# Substitutions in a minibinder designed against Plasmodium IF-3

The target was translation initiation factor IF-3 from Plasmodium.

Target sequence: MKQLKMKSENKTVKQLRITPRIGANDLLIKINSAKQFLIGRHRVKFILTLKGREYTNIENVKKIFNKISEELKPYGNSETMRHSGNVVSQLFNLKAKKKN

Starting minibinder sequence: SFERRLRRERRRARRELRREIRRLGDNDDEDVRFYAAIGRGALRQGNIPLMRAMIRGIRDLLAQ

A model of the two together, with the target as the first chain:
């Protein structure tokens, strides 16, 4: 009889959705969740969906992602922020990776 | 009271996290150095959720 043994590393990317209007307290809550995910060896992706093209507040969006990056700097490595259509996102990878 | 429970919880988390950091030892492994550095930061801040996450993370690392 054949036993199927599956050992897999199934750490998915945890997604955290935010809006440009997110309050400071709610943003800190999301950042703390991201810290806990990164400690648990899950990658984290912040996703911000823009509404209305006329009043895109790109400076506020940049401020939000900059704050996220600064807070998460000890916990993970950020990839370049991506802007595709009305979605702005940033992936945070695990930091502790041995390289030779 | 809530305040007394919080103080007890913080002391317990700090004690446990210090113990887990000591178990990491002196090791050149990047994962060990990451957990030690972040763990000491969580100790200084007294952030209970982060300390508890660190305790779990270190225990998982040591169980490998």
């Amino acid at each position: 009889m054949k036993q199927l043994k599956m050992k897999s590393e199934n750490k998915t990317v945890k997604q955290l959705r935010i809006t440009p209007r997110i309050g400071a307290n709610d943003l800190l809550i999301k950042i703390n969740s991201a810290k806990q995910f990164l400690i648990g060896r899950h990658r984290v992706k912040f996703i911000l969906t823009l509404k209305g093209r006329e009043y895109t507040n790109i400076e506020n969006v940049k401020k939000i992602f900059n704050k996220i990056s600064e807070e998460l700097k000890p916990y993970g490595n950020s990839e370049t922020m991506r802007h595709s259509g009305n979605v702005v996102s940033q992936l945070f990878n695990l930091k502790a990776k041995k390289k030779n | 009271s809530f305040e007394r429970r919080l103080r007890r919880e913080r002391r317990r988390a700090r004690r446990e996290l210090r113990r887990e950091i000591r178990r990491l030892g002196d090791n050149d492994d990047e994962d060990v150095r990451f957990y030690a550095a972040i763990g000491r930061g969580a100790l200084r801040q007294g952030n209970i959720p982060l300390m508890r996450a660190m305790i779990r993370g270190i225990r998982d690392l040591l169980a490998q």

Every structure and every effect on binding described here came from a computational model's assessment of the interface, and none was measured.

## Mutant 1

Asp31Lys and Ile38Thr, both in the binder's second helix, greatly reduced predicted binding relative to the starting sequence, which remained the working design. Asp31 had formed a salt bridge with target Arg41, and Ile38 had rested against target Pro74 and Tyr75. Lysine would repel arginine, and threonine offers rings less hydrophobic surface. The model could not place this mutant reliably, so both explanations are inferences.

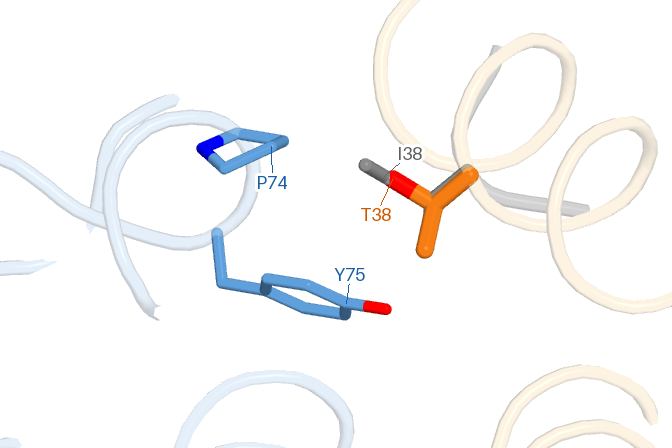
Ile38Thr overlaid on the earlier pose near target Pro74 and Tyr75, with the old side chain gray, the new one orange and target residues blue. Dashes in these pictures mark polar contacts in a single prediction; the text goes by what most predictions agree on, which may be fewer bonds.

## Mutant 2

With Glu30Tyr, Phe34Tyr and Leu50Phe, predicted binding was sharply reduced. In the second helix, Glu30 had lain against target Ala96 and Lys97, and Phe34 against target Tyr75 and Lys95. Leu50, in the third helix, had met target Ile39. All three replacements were larger and may have crowded the interface, but no dependable pose emerged to show it.

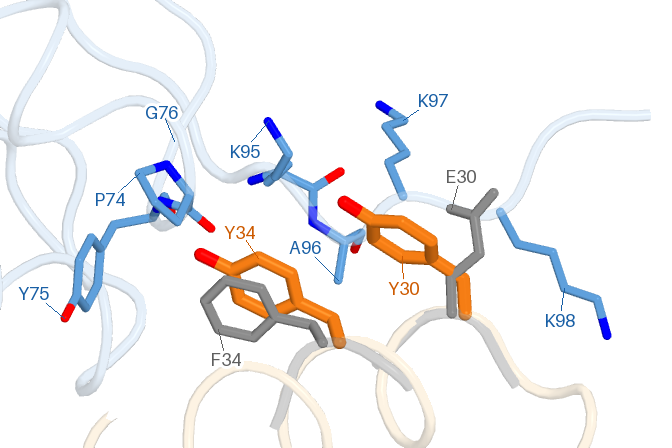
Phe34Tyr and Glu30Tyr overlaid on the earlier pose, with target Pro74 to Gly76 and Lys95 to Lys98.

## Mutant 3

Phe34Ala with Gly41Val reduced predicted binding by a wide margin and left the binder's position uncertain. Alanine removed the ring that had touched target Tyr75 and Lys95. Binder Gly41 had no consistent target contact, although a branched valine there could have disturbed packing between the binder's own helices.

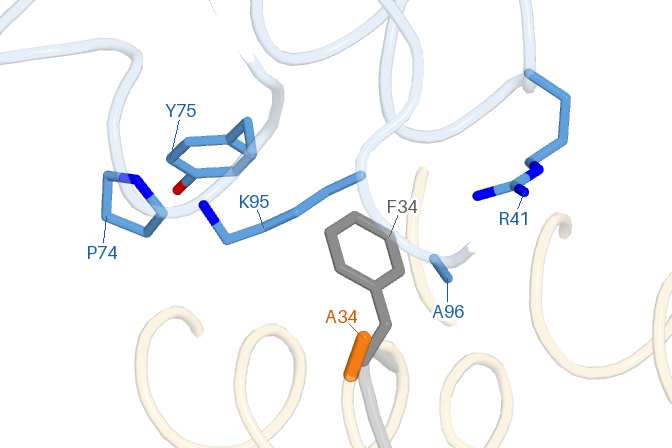
Phe34Ala overlaid on the earlier pose beside target Arg41, Tyr75 and Lys95.

## Mutant 4

Asp31Glu and Pro49Ala left predicted binding much reduced, with no trustworthy placement. Glutamate kept the charge that had paired with target Arg41, but its extra methylene may have changed the geometry. Pro49 had only grazed target Gln36, yet proline can help shape the start of a helix, here the binder's third. The effects could not be separated.

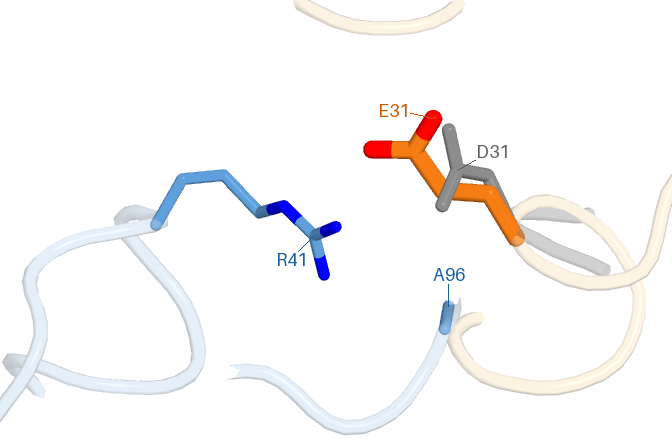
Asp31Glu overlaid on the earlier pose near target Arg41 and Ala96.

## Mutant 5

Combining Asp31Ile with Ile38Trp strongly reduced predicted binding. Isoleucine could not sustain the salt bridge to target Arg41, and tryptophan may have been too bulky for the space beside target Pro74 and Tyr75. The pose was too uncertain to test either idea.

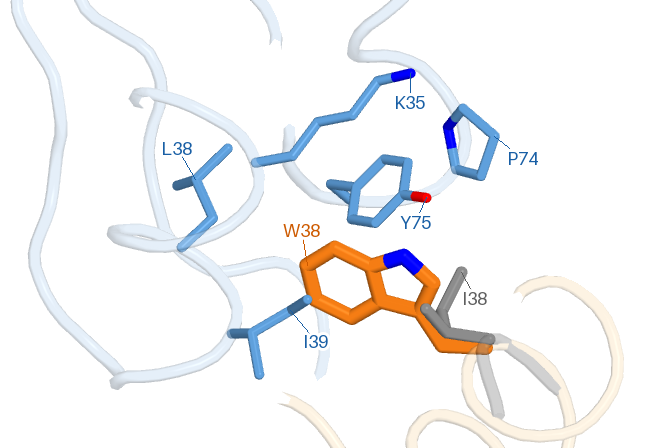
Ile38Trp overlaid on the earlier pose among target Lys35, Ile39, Pro74 and Tyr75.

## Mutant 6

Phe34Tyr, Leu50Ile and Ala53Leu reduced predicted binding, though less severely than the earlier mutants. Ala53 had sat against target Gln36 and Ile39, where leucine might not fit. Isoleucine moved the branch point of the neighboring binder residue 50, and tyrosine added a hydroxyl to the ring that had faced target Tyr75. The new contacts could not be established.

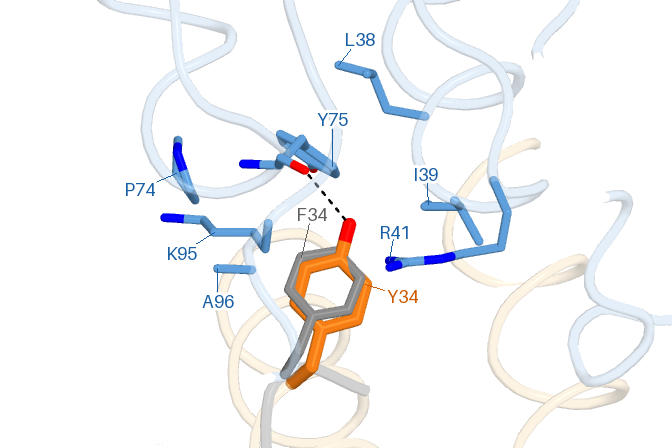
Phe34Tyr with nearby target Ile39, Arg41, Tyr75 and Lys95.

## Mutant 7

Arg4Glu, Ala42Val and Gln45Glu greatly improved predicted binding, and this mutant became the working design. None of the original residues had consistently touched the target. Afterwards, Glu4 in the first helix and Glu45 in the second still did not, while Val42, also in the second, just reached target Tyr75.

The larger change was a shift in pose that brought binder Phe34, Tyr35 and Ile38 into close contact with target Ile39. Burying that hydrophobic side chain more fully could explain the gain. The glutamates also made the binder less positive, which might suit this lysine-rich target. No substitution was tested alone, so none can take the credit.

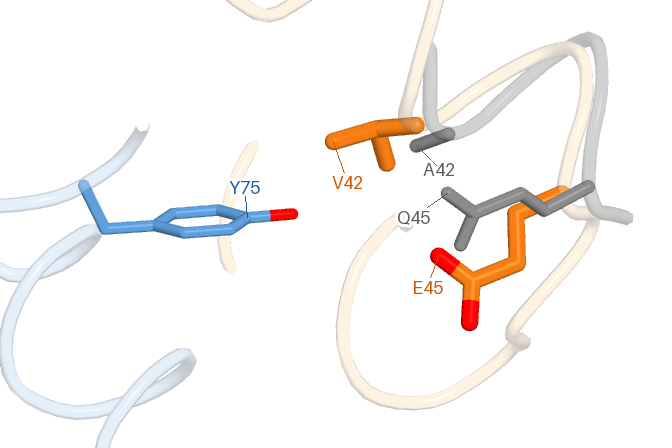
Ala42Val and Gln45Glu with target Tyr75.

## Mutant 8

Leu50Ala and Asp60Asn, both in the third helix, greatly reduced predicted binding against the new working design, and the pose became unreliable. Leu50 had by now been touching target Lys35, Gln36 and Ile39, a stretch of helix that alanine could hardly cover. Asp60 had no regular target partner, making the lost leucine the likelier cause.

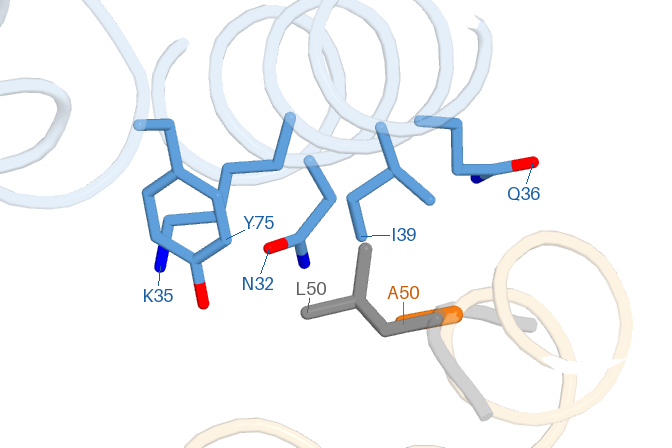
Leu50Ala overlaid on the earlier pose near target Lys35, Gln36 and Ile39.

## Mutant 9

Predicted binding was heavily reduced by Glu20Leu, Glu45Gln and Met54Ala. Met54, in the third helix, had pressed against target Ile39, which alanine only skimmed. Binder position 20 stayed out of contact, and Gln45 brushed target Tyr75. Thinner hydrophobic coverage may have been responsible, although the binder also lost two negative charges.

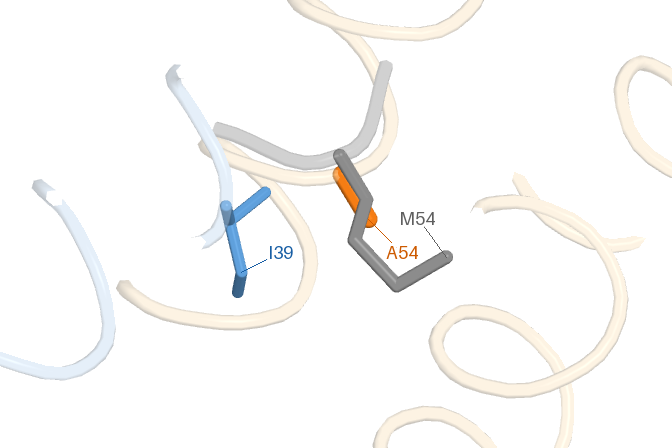
Met54Ala beside target Ile39.

## Mutant 10

Phe34Ala paired with Gln64Asn reduced predicted binding steeply and gave no credible pose. In the working design, the Phe34 ring lay among target Ile39, Arg41, Tyr75 and Lys95, whereas the binder's terminal Gln64 had no lasting contact. As in mutant 3, removing the ring probably left a gap in the interface.

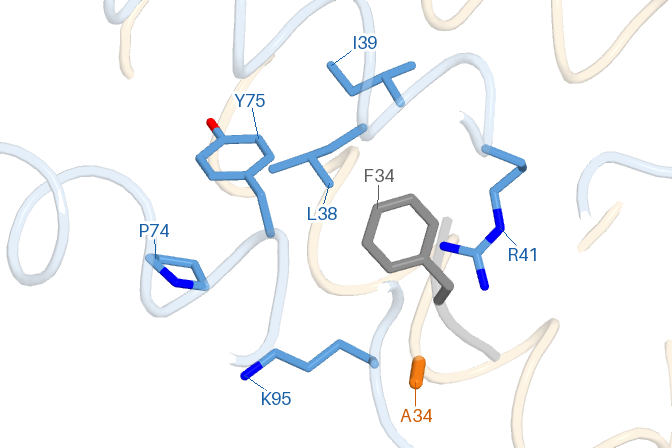
Phe34Ala overlaid on the earlier pose among target Ile39, Arg41, Tyr75 and Lys95.

## Mutant 11

Pro49Ser, Met54Ala and Leu61Ile produced a large reduction in predicted binding. Ser49 lightly touched target Asn32 as well as proline's neighbor, target Gln36, and binder position 61 remained out of contact. Ala54 again scarcely reached target Ile39, and binder Phe34 lost its contacts with target Ile39 and Tyr75. Shortening the methionine may therefore have loosened packing beyond its own site.

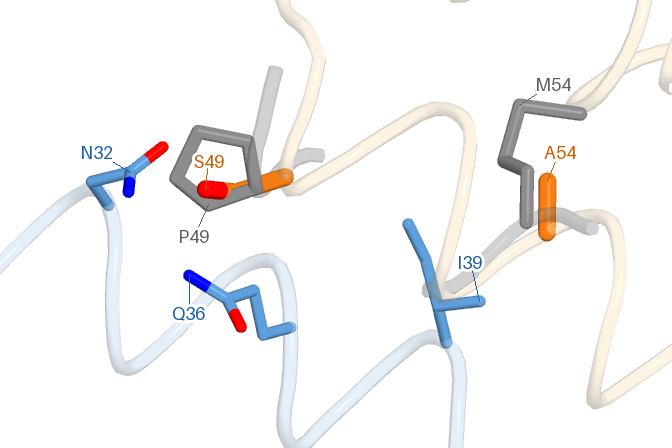
Pro49Ser and Met54Ala with target Asn32, Gln36 and Ile39.

## Mutant 12

Arg33Gln, Pro49Arg and Met54Ala greatly reduced predicted binding. Gln33, in the second helix, gave up a faint contact with target Lys98, and Arg49 merely grazed target Gln36, as proline had. Ala54 made little contact with target Ile39, and binder Phe34 and Leu50 both came away from it. Every mutant carrying Met54Ala had fared poorly, suggesting that methionine supported this hydrophobic cluster, though it was never changed alone.

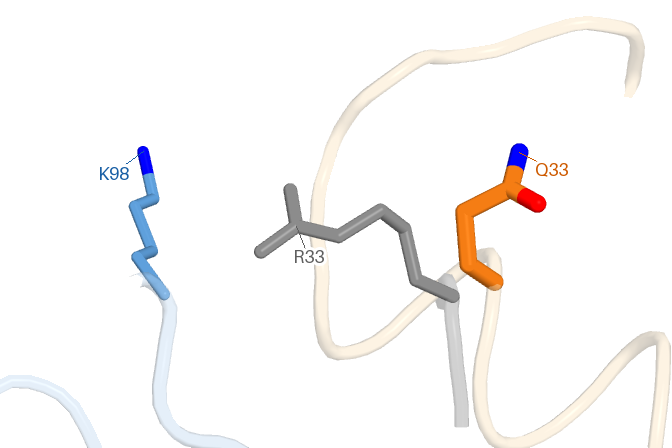
Arg33Gln near target Lys98.

## Mutant 13

With Tyr35Gln and Gln64Asn, predicted binding was far reduced and the placement was doubtful. Binder Tyr35 had both rested on target Ile39 and hydrogen-bonded to its backbone. Glutamine can form hydrogen bonds, but it lacks tyrosine's reach and flat surface. Since Gln64 had no stable contact, the tyrosine was probably the more important loss.

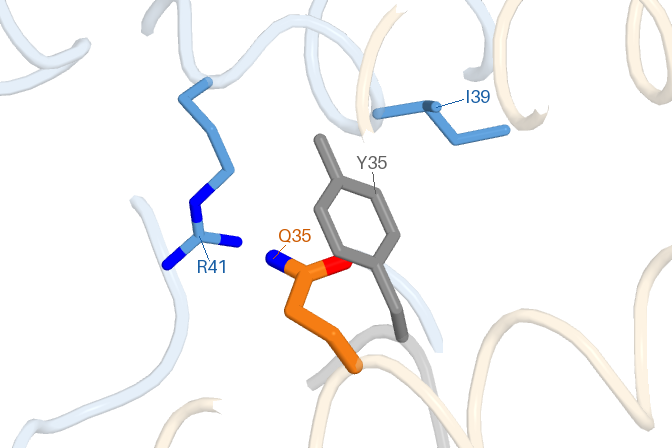
Tyr35Gln overlaid on the earlier pose near target Ile39 and Arg41.

## Mutant 14

Asp31Asn and Pro49Asp substantially reduced predicted binding. Asparagine kept aspartate's shape but lacked the charge for a salt bridge with target Arg41. Asp49 introduced a charge where proline had lightly met target Gln36. Without a reliable pose, neither change could be singled out.

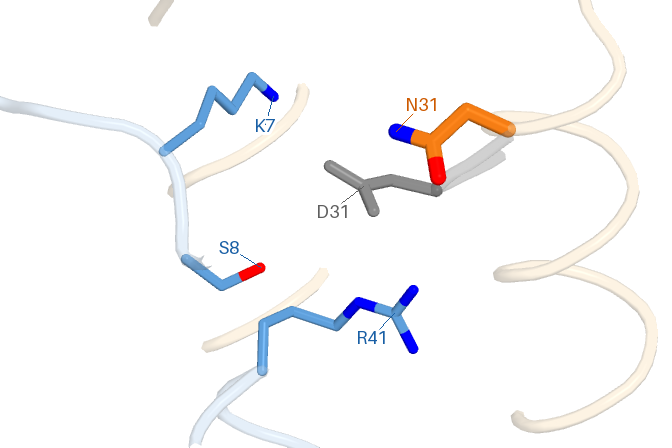
Asp31Asn overlaid on the earlier pose near target Lys7, Ser8 and Arg41.

## Mutant 15

Asp31Thr together with Arg33Tyr reduced predicted binding sharply, leaving the complex poorly defined. Threonine removed the charge facing target Arg41, and tyrosine replaced an arginine that had just reached target Lys98. Aspartate often stabilizes the first turn of a helix, so its replacements may also have affected the binder's own structure.

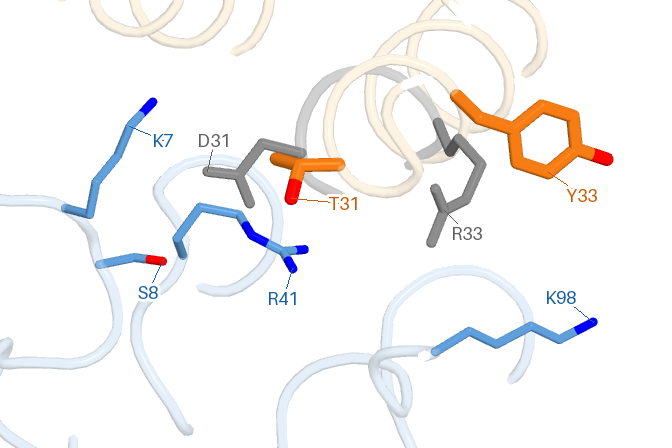
Asp31Thr and Arg33Tyr overlaid on the earlier pose with target Lys7, Ser8, Arg41 and Lys98.

## Mutant 16

Asp28Val and Pro49Ser improved predicted binding, and this mutant became the working design. Val28, in the loop before the second helix, lightly touched target Gln3, where aspartate had made no steady contact. Ser49 formed a hydrogen bond with target Asn32, which proline's side chain could not do.

The pose shifted again, engaging the target's N-terminal segment: binder Val32 settled against target Leu4 and Lys5, and binder Asp31 against target Met6. These gains apparently outweighed the loss of the salt bridge to target Arg41 and of the contacts that binder Phe34 and Ile38 had made with target Ile39. Ser49 had not formed its hydrogen bond in mutant 11, so any benefit from serine probably depended on its surroundings.

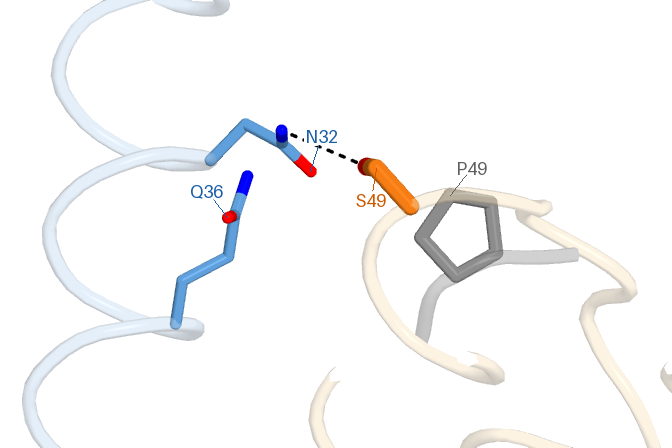
Pro49Ser with target Asn32 and Gln36.

## Mutant 17

Phe34Ala, Tyr35Gln and Gln64Asn greatly reduced predicted binding relative to mutant 16, and no pose could be trusted. Phe34 had contacted target Tyr75 and Lys95. Tyr35 had touched target Met6, Ile39 and Leu94 while keeping its backbone hydrogen bond. Gln64 now mattered structurally too, having hydrogen-bonded to the backbone of target Lys5 and lain against target Lys7. Losing two rings and shortening the glutamine plausibly weakened all these sites together.

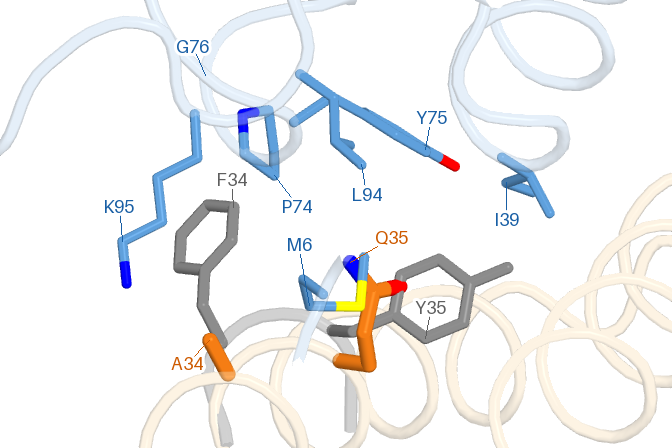
Phe34Ala and Tyr35Gln overlaid on the earlier pose with target Met6, Ile39, Tyr75, Leu94 and Lys95.

## Mutant 18

Asp29Pro and Glu45Arg left predicted binding strongly reduced and the pose unresolved. Binder Asp29 had only skirted target Leu4, Lys5 and Met6, and Glu45 had no consistent partner, so direct contacts explain little. Proline may have distorted the loop, or arginine may have added unfavorable charge near a basic target.

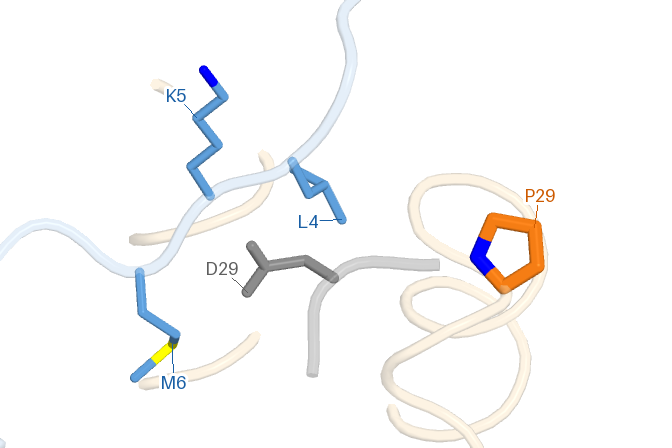
Asp29Pro overlaid on the earlier pose beside target Leu4, Lys5 and Met6.

## The resulting design

Mutant 16 was the best overall, carrying Arg4Glu, Asp28Val, Ala42Val, Gln45Glu and Pro49Ser. Its predicted binding was greatly improved over the start, and its interface was modelled with confidence.

Final sequence: SFEERLRRERRRARRELRREIRRLGDNVDEDVRFYAAIGRGVLREGNISLMRAMIRGIRDLLAQ

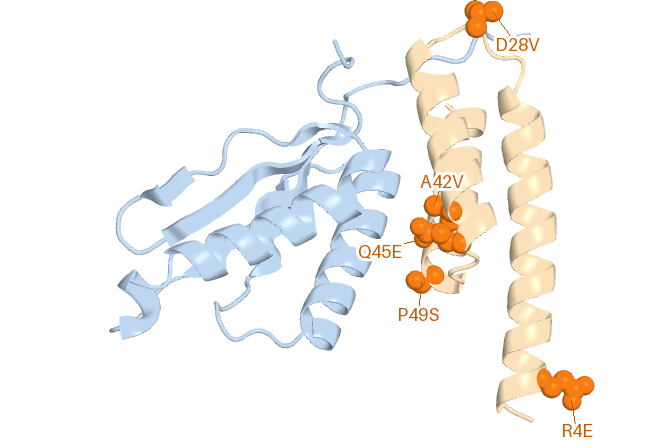
The final complex, with the target pale blue, the binder pale orange and side chains that differ from the start as orange spheres.

## What the predictions favor

The predictions favor hydrophobic coverage of target Ile39 and Tyr75. On the binder's second helix, this meant phenylalanine at 34, tyrosine at 35 for both its ring and its hydrogen bond to the target Ile39 backbone, and a medium-sized aliphatic residue at 38 against target Tyr75 and Leu94. On the third helix, it meant leucine at 50 along target Asn32, Lys35 and Gln36, a small alanine at 53, and a long methionine at 54 reaching target Ile39.

At the edges, the best model had binder Ser49 hydrogen-bonded to target Asn32, while binder Asn27, Asp31, Val32, Tyr35, Leu61 and Gln64 held the target's Leu4 to Lys7 segment. Aspartate remains the safest choice at 31, since every mutant replacing it fared worse, although its salt bridge was absent from the best design.

The predictions argue against trimming binder residues 34, 35, 50 or 54, adding bulk at 38, 50 or 53, and, more tentatively, removing the negative charge at 45. Because every mutant combined substitutions, these preferences for individual positions remain inferences.